Our starting design was a nanobody that sat against a largely helical patch of its target, a DUF2249 domain-containing protein from Halorhabdus.

Target sequence: MPTTTLDLRDVPPPERHPKIHDAFENLESGEALQIVNDHEPKPLFYEFQAEVESFDADRYEVERRGDGEFLATLPKK

Starting nanobody: QVQLVESGGGLVQAGGSLRLSCAASERNLNSYSIGWFRQAPGKEREFVAAINWRFGITDYADSVKGRFTISRDNNKNTISLQMNSLKPEDTAVYYCAAAHPLANVTRESEYIHWGQGTQVTVSS

Computed backbone of the complex, before any changes:
Amino acid sequence: MPTTTLDLRDVPPPERHPKIHDAFENLESGEALQIVNDHEPKPLFYEFQAEVESFDADRYEVERRGDGEFLATLPKK
Amino acid sequence: QVQLVESGGGLVQAGGSLRLSCAASERNLNSYSIGWFRQAPGKEREFVAAINWRFGITDYADSVKGRFTISRDNNKNTISLQMNSLKPEDTAVYYCAAAHPLANVTRESEYIHWGQGTQVTVSS
Repeated sequence: MPTTTLDLRDVPPPERHPKIHDAFENLESGEALQIVNDHEPKPLFYEFQAEVESFDADRYEVERRGDGEFLATLPKK
Repeated sequence: QVQLVESGGGLVQAGGSLRLSCAASERNLNSYSIGWFRQAPGKEREFVAAINWRFGITDYADSVKGRFTISRDNNKNTISLQMNSLKPEDTAVYYCAAAHPLANVTRESEYIHWGQGTQVTVSS
């Protein structure tokens, strides 16, 4: 699954939402956006499930890689 | 502009309970996560608990898990912090604060609106 990575660890909070949505919108069908974060982005899944029809929620994944590094994968239908 | 006002602080004996409330001036809080922080004398302000208003998702500091419960009331536009099994170490000024929903809710620097604080004192 082709994956585009967006590292948010140094992005100020107000900029995170538009960066994530822009990056996801630019994906082709069958691709995924991978978010690198300093915390588990729990609200992100629910926001995308509620607002983004092309989000493949069934294939959403979160991986903790150690202190301060979380990977969230948002596949596009 | 969101204004936040804490209430419910006071003096309580160790092992007791106290319920803090945070009233928000903004009617629609769906664009916020609301957190509680505390600062003891001579210490840095530390994260206690947070709730995402829209989805009700909660986070807790390890030191308060199982003892404190954060909740929201959409009708009253308030967030509450129920504090059970209180210890002298819980003595602090407690602050309510608001952040963007995608903020790291454990980081005080990512919070954009702050209340004035309410004192909680737990005696032994």

Residues are numbered sequentially along each chain, not by an antibody scheme. All structures and binding outcomes here were predicted from modelled interfaces, not measured.

Two loops made the contacts. CDR2 lay along the target's Lys42, Pro43, Tyr46 and Glu47, with salt bridges to Lys42 and Glu51. CDR3 covered the target's Pro13 to His17 region and reached its loop residues Asp38 and His39. Each trial mutated the best design so far, the parent.

## Trial 1: D59H/L102I

We begin with D59H/L102I. In CDR2, Asp59 had formed the salt bridge with the target's Lys42. In CDR3, Leu102 had touched the target's His17, Pro43 and Leu44, and its backbone had hydrogen-bonded to Arg16.

Predicted binding was greatly reduced, and the variant could not be placed reliably. Losing the negative charge or branching the side chain nearer the backbone could each have been responsible.

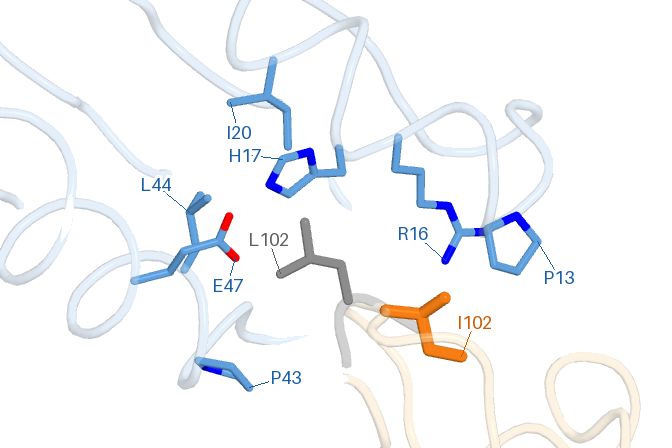
L102I laid onto the parent's pose near Arg16, His17, Pro43 and Leu44, with the old side chain gray, the new one orange and target residues blue. These views use one predicted model apiece and draw its polar contacts as dashes; a bond that most other predictions lack is treated as absent in the text.

## Trial 2: N104D

N104D changed a CDR3 asparagine that hydrogen-bonded to the target's Asp38 and rested against His39.

This variant ranked far lower, with no dependable binding mode. Aspartate has nearly the same shape, but it probably presented a negative charge to Asp38 where the amide had offered a hydrogen-bond donor.

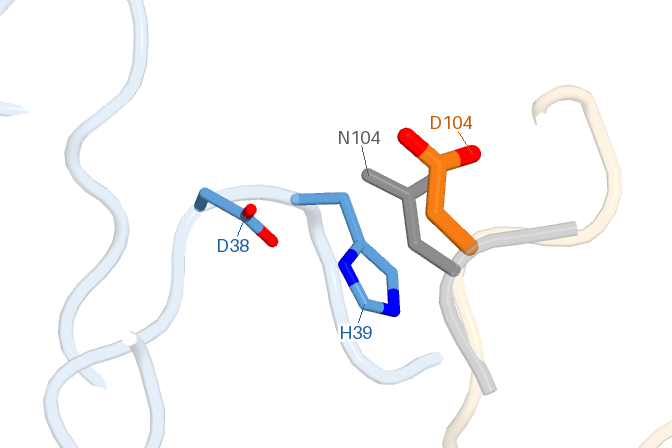
N104D beside the target's Asp38 and His39.

## Trial 3: I57L

In CDR2, I57L replaced an isoleucine lying against the target's Lys42, Pro43 and Tyr46.

Predicted binding was essentially unchanged, so the parent stayed. Leucine touched the same residues, suggesting that this surface accepted either hydrophobic shape.

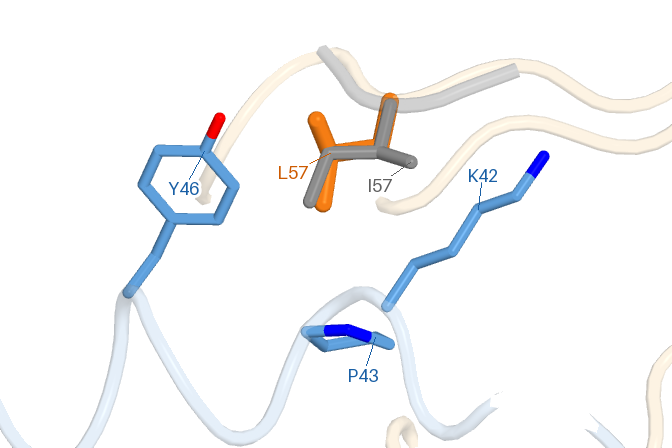
I57L with the target's Lys42, Pro43 and Tyr46.

## Trial 4: R107K

R107K exchanged one positive residue for another in CDR3, where Arg107 formed a salt bridge with the target's Asp38.

The modelled interaction got stronger, and this became the parent. Lysine kept the bridge. Its smaller charged tip may have fitted better, though the contacts alone did not explain the gain.

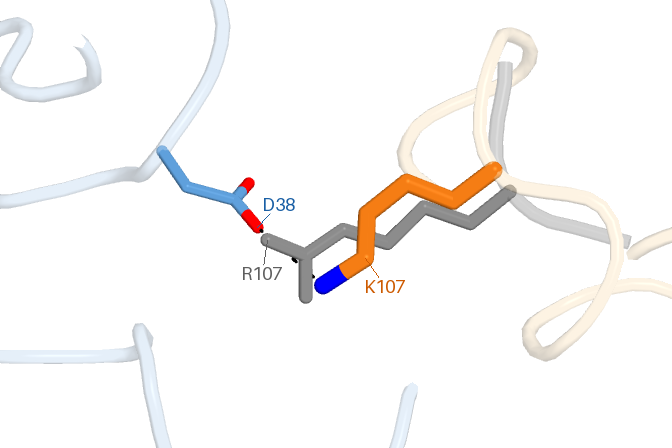
R107K next to the target's Asp38.

## Trial 5: V105P

Next came V105P, at a CDR3 valine with no consistent target contact.

Predicted binding improved, and the mutation was carried forward. Pro105 now lay against the target's His39. Besides adding contact, proline restricts the backbone, so it may have steadied the loop beside Asn104.

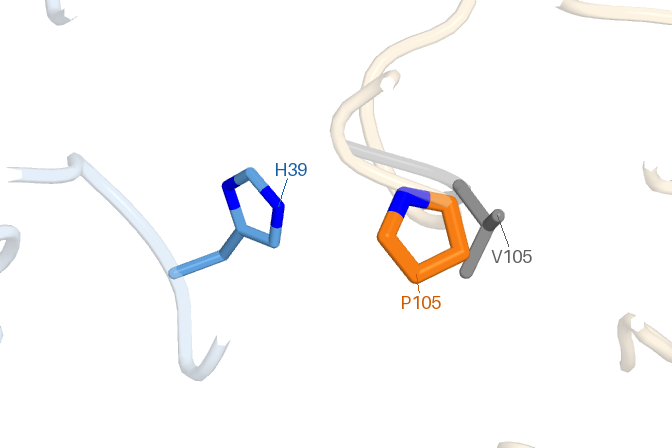
V105P with the target's His39.

## Trial 6: I57T/P101F

I57T/P101F altered both loops. Ile57 had contacted the target's Lys42, Pro43 and Tyr46, while Pro101 in CDR3 had only grazed Pro43.

The pair ranked higher, and both mutations joined the parent. Phe101 reached the target's His17, Pro43 and Glu47. Thr57 kept Lys42 and Tyr46, and the neighbouring Thr58 gained a backbone hydrogen bond to Lys42, although the binder's Phe55 lost contact with Ala50. The aromatic ring may have filled unused space, and the smaller threonine may have let the backbone approach, but neither was tested alone.

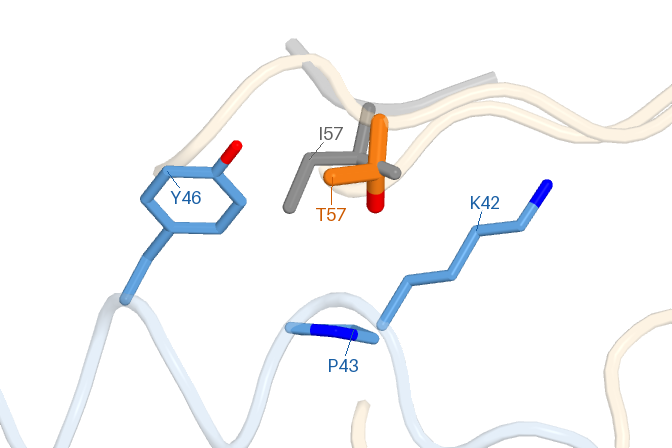
I57T with the target's Lys42, Pro43 and Tyr46.

## Trial 7: L102V/N104R

L102V/N104R changed two CDR3 residues. Leu102 now contacted the target's Arg16, His17 and Leu44, retaining its backbone hydrogen bond, while Asn104 engaged Asp38 and His39.

The modelled interaction became much weaker, and no trustworthy pose emerged. Valine may have been too short or arginine too long; this trial could not separate them.

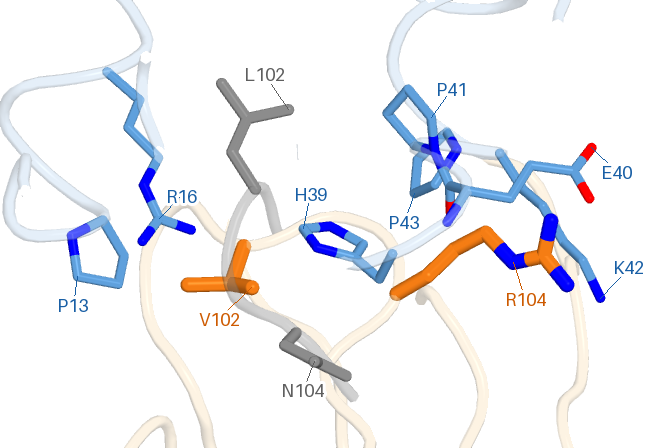
L102V/N104R laid onto the parent's pose near the target's Pro13, Arg16, His39 and Pro43.

## Trial 8: R54K/K107H

R54K/K107H involved two salt bridges: CDR2's Arg54 with the target's Glu51, and CDR3's Lys107 with Asp38.

Predicted binding was reduced. Lys54 kept its bridge, but His107 only brushed Asp38. The binder's Glu110 also lost Pro13 and its bridge to Arg16, and Phe101 lost Glu47. The shorter, mostly neutral histidine was a plausible cause, though R54K may have contributed.

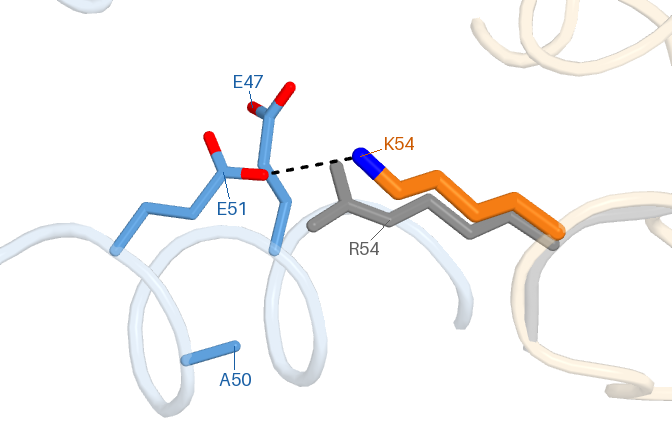
R54K with the target's Glu47, Ala50 and Glu51.

## Trial 9: N104E

N104E put a glutamate in place of the asparagine hydrogen-bonded to the target's Asp38 and touching His39.

It ranked far below the parent. Glu104 still met His39 but brought its negative charge close to Asp38. The binder's Lys107 lost its bridge to Asp38, and Glu110 lost its bridge to Arg16. Repulsion probably disturbed the surrounding charge network.

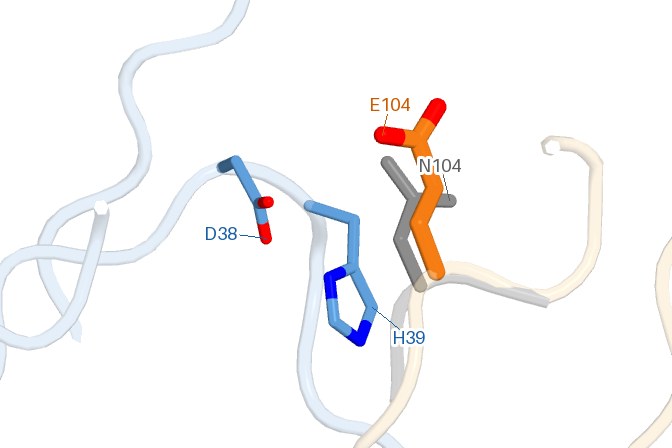
N104E beside the target's Asp38 and His39.

## Trial 10: L102I

L102I now appeared alone, at the leucine seated against the target's Arg16, His17 and Leu44.

The modelled interaction weakened. Ile102 touched Arg16, Ile20 and Leu44 but lost His17 and the backbone hydrogen bond. The binder's His100 traded Pro13 and Pro14 for His17, and Ala103 left Pro13. The different branching apparently shifted the loop, so a swap tolerated at position 57 was costly here.

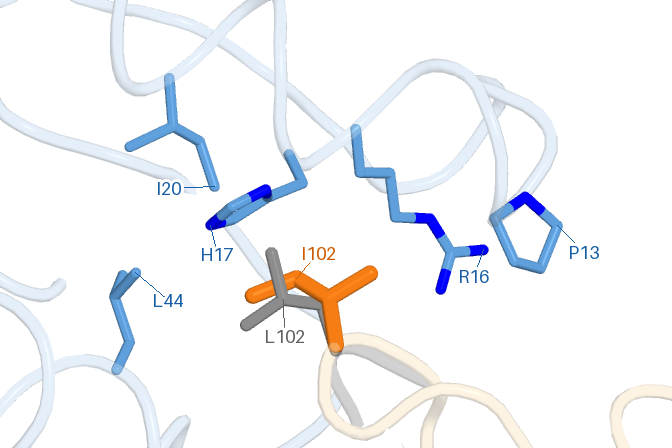
L102I among the target's Pro13, Arg16, His17, Ile20 and Leu44.

## Trial 11: T57R/K107R

T57R/K107R replaced the threonine against the target's Lys42 and Tyr46, along with the lysine bridging to Asp38.

Predicted binding fell sharply. Arg57 touched only Tyr46, and Thr58 lost its hydrogen bond to Lys42. Arg107 kept the salt bridge, but Asn104 lost its hold on Asp38. A bulky positive residue beside the target's Lys42 was probably unfavorable, and undoing trial 4 may have added to the cost.

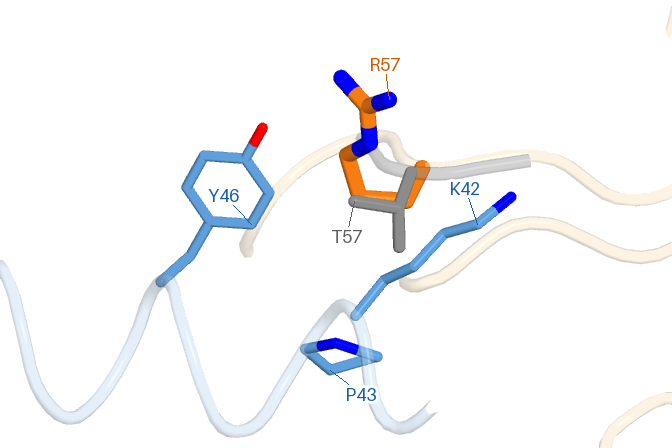
T57R with the target's Lys42, Pro43 and Tyr46.

## Trial 12: N52H

N52H introduced a ring at a CDR2 asparagine resting on the target's Pro43.

The variant ranked lower. His52 still touched Pro43, and the binder's Phe55 even regained Ala50. These contacts did not account for the decline, though the larger side chain may have fitted less comfortably.

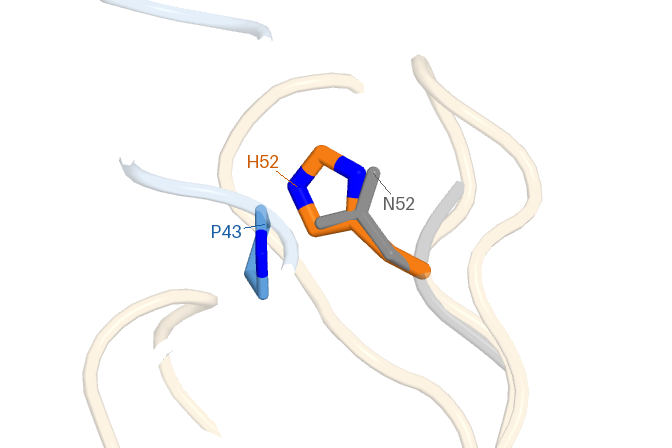
N52H against the target's Pro43.

## Trial 13: L102F

L102F enlarged the CDR3 leucine that contacted the target's Arg16, His17 and Leu44.

Predicted binding was reduced. Phe102 preserved the backbone hydrogen bond to Arg16 and touched His17, Ile20, Leu44 and Glu47. However, the binder's His100 lost Pro13, and Ala103 lost a backbone hydrogen bond to His39. As with isoleucine, a different shape seemed to unsettle its neighbours.

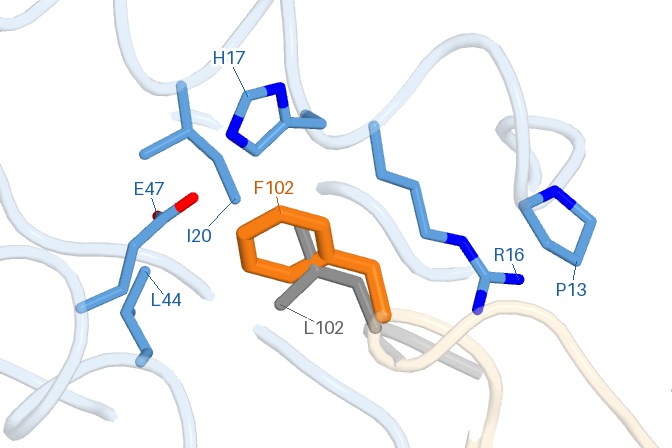
L102F among the target's Arg16, His17, Ile20, Leu44 and Glu47.

## Trial 14: N52K

With N52K, a long positive side chain replaced the asparagine on the target's Pro43.

The modelled interaction got much weaker. Lys52 kept Pro43, but the binder's Thr57 and Thr58 both lost the target's Lys42. Together with histidine, this suggested limited room, perhaps compounded here by repulsion from Lys42.

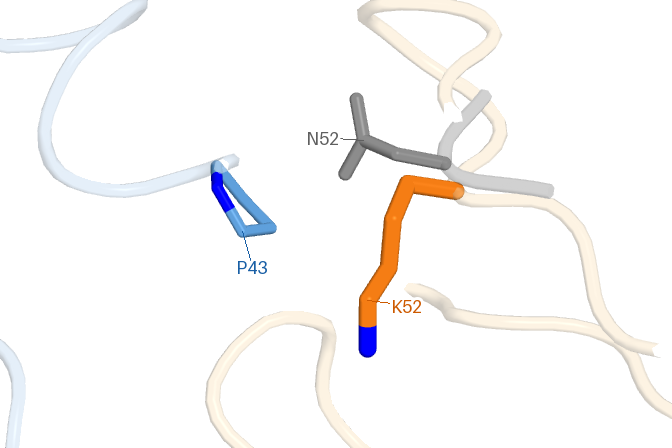
N52K against the target's Pro43.

## Trial 15: L102P

L102P substituted proline for the leucine that touched the target's Arg16, His17 and Leu44 and made a backbone hydrogen bond to Arg16.

This ranked far lower, and its position on the target was uncertain. Proline lacks leucine's reach and constrains the backbone, so it probably could not preserve the loop's fit.

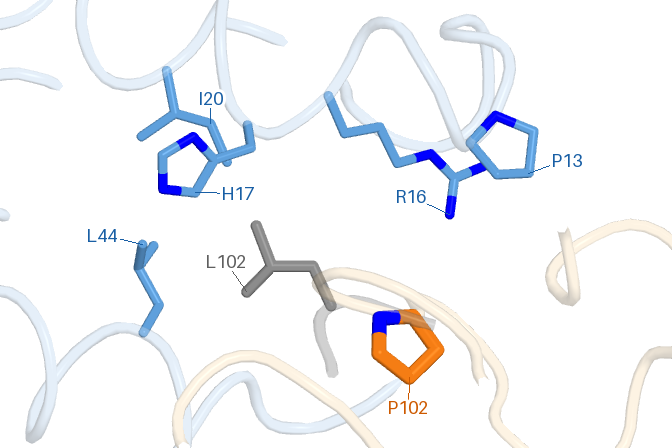
L102P with the target's Arg16, His17, Ile20 and Leu44.

## Trial 16: N104R

N104R, this time alone, offered a positive charge where asparagine had engaged the target's Asp38 and His39.

Predicted binding was greatly reduced. Arg104 touched His39 without pairing with Asp38, and the binder's Lys107 lost its own bridge there. Opposite charge was not enough; the site seemed to need asparagine's short reach and hydrogen-bond geometry.

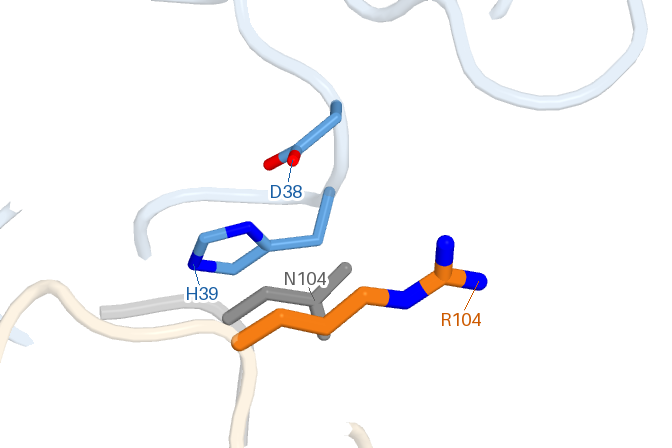
N104R beside the target's Asp38 and His39.

## Trial 17: N104P

N104P placed a proline just before Pro105, replacing the asparagine that hydrogen-bonded to the target's Asp38 and touched His39.

The modelled interaction was far weaker, with no reliable pose. Proline could not donate the hydrogen bond, and consecutive prolines may have distorted the loop.

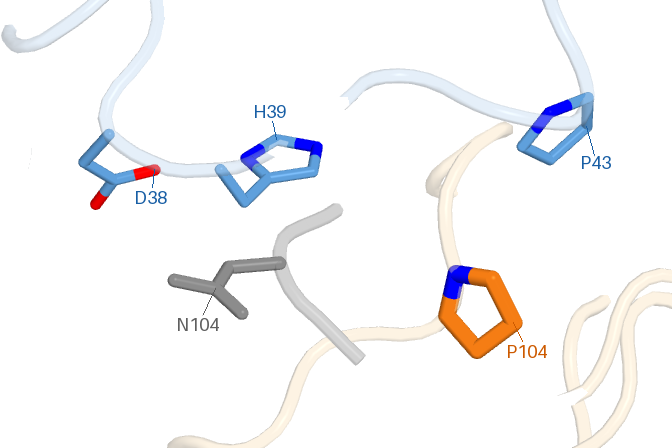
N104P laid onto the parent's pose near the target's Asp38, His39 and Pro43.

## What this target wants

The best design came from trial 6 and carried I57T/P101F/V105P/R107K. It ranked far higher than the start, with a confidently predicted interface.

Final nanobody: QVQLVESGGGLVQAGGSLRLSCAASERNLNSYSIGWFRQAPGKEREFVAAINWRFGTTDYADSVKGRFTISRDNNKNTISLQMNSLKPEDTAVYYCAAAHFLANPTKESEYIHWGQGTQVTVSS

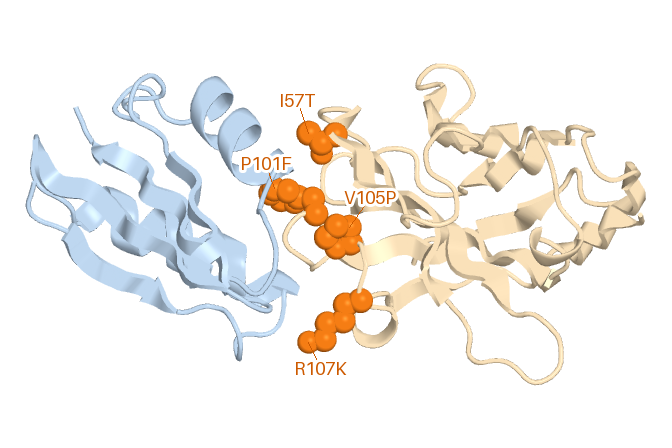
The whole final complex, with the target pale blue, the binder pale orange and side chains that differ from the start as orange spheres.

In CDR3, the predictions favored leucine at 102, against the target's Arg16, His17 and Leu44, and asparagine at 104, hydrogen-bonded to Asp38. Every replacement tried at either position ranked lower. They also favored proline at 105 against His39, and lysine at 107 bridging to Asp38. Gains in contact came at 105 and 101, which had contributed little, although phenylalanine at 101 was only tested together with threonine at 57.

In CDR2, the predictions favored compact asparagine at 52 on the target's Pro43 and a modest, uncharged residue at 57 against Lys42 and Tyr46. The best design also kept Phe55 on Tyr46 and Glu47, and salt bridges from Arg54 to Glu51, Asp59 to Lys42 and CDR3's Glu110 to Arg16, though none of these binder residues was mutated alone.

The predictions argued against either charge at 104, long positive side chains near the target's Lys42, proline at 102 or 104, and even conservative reshaping of Leu102.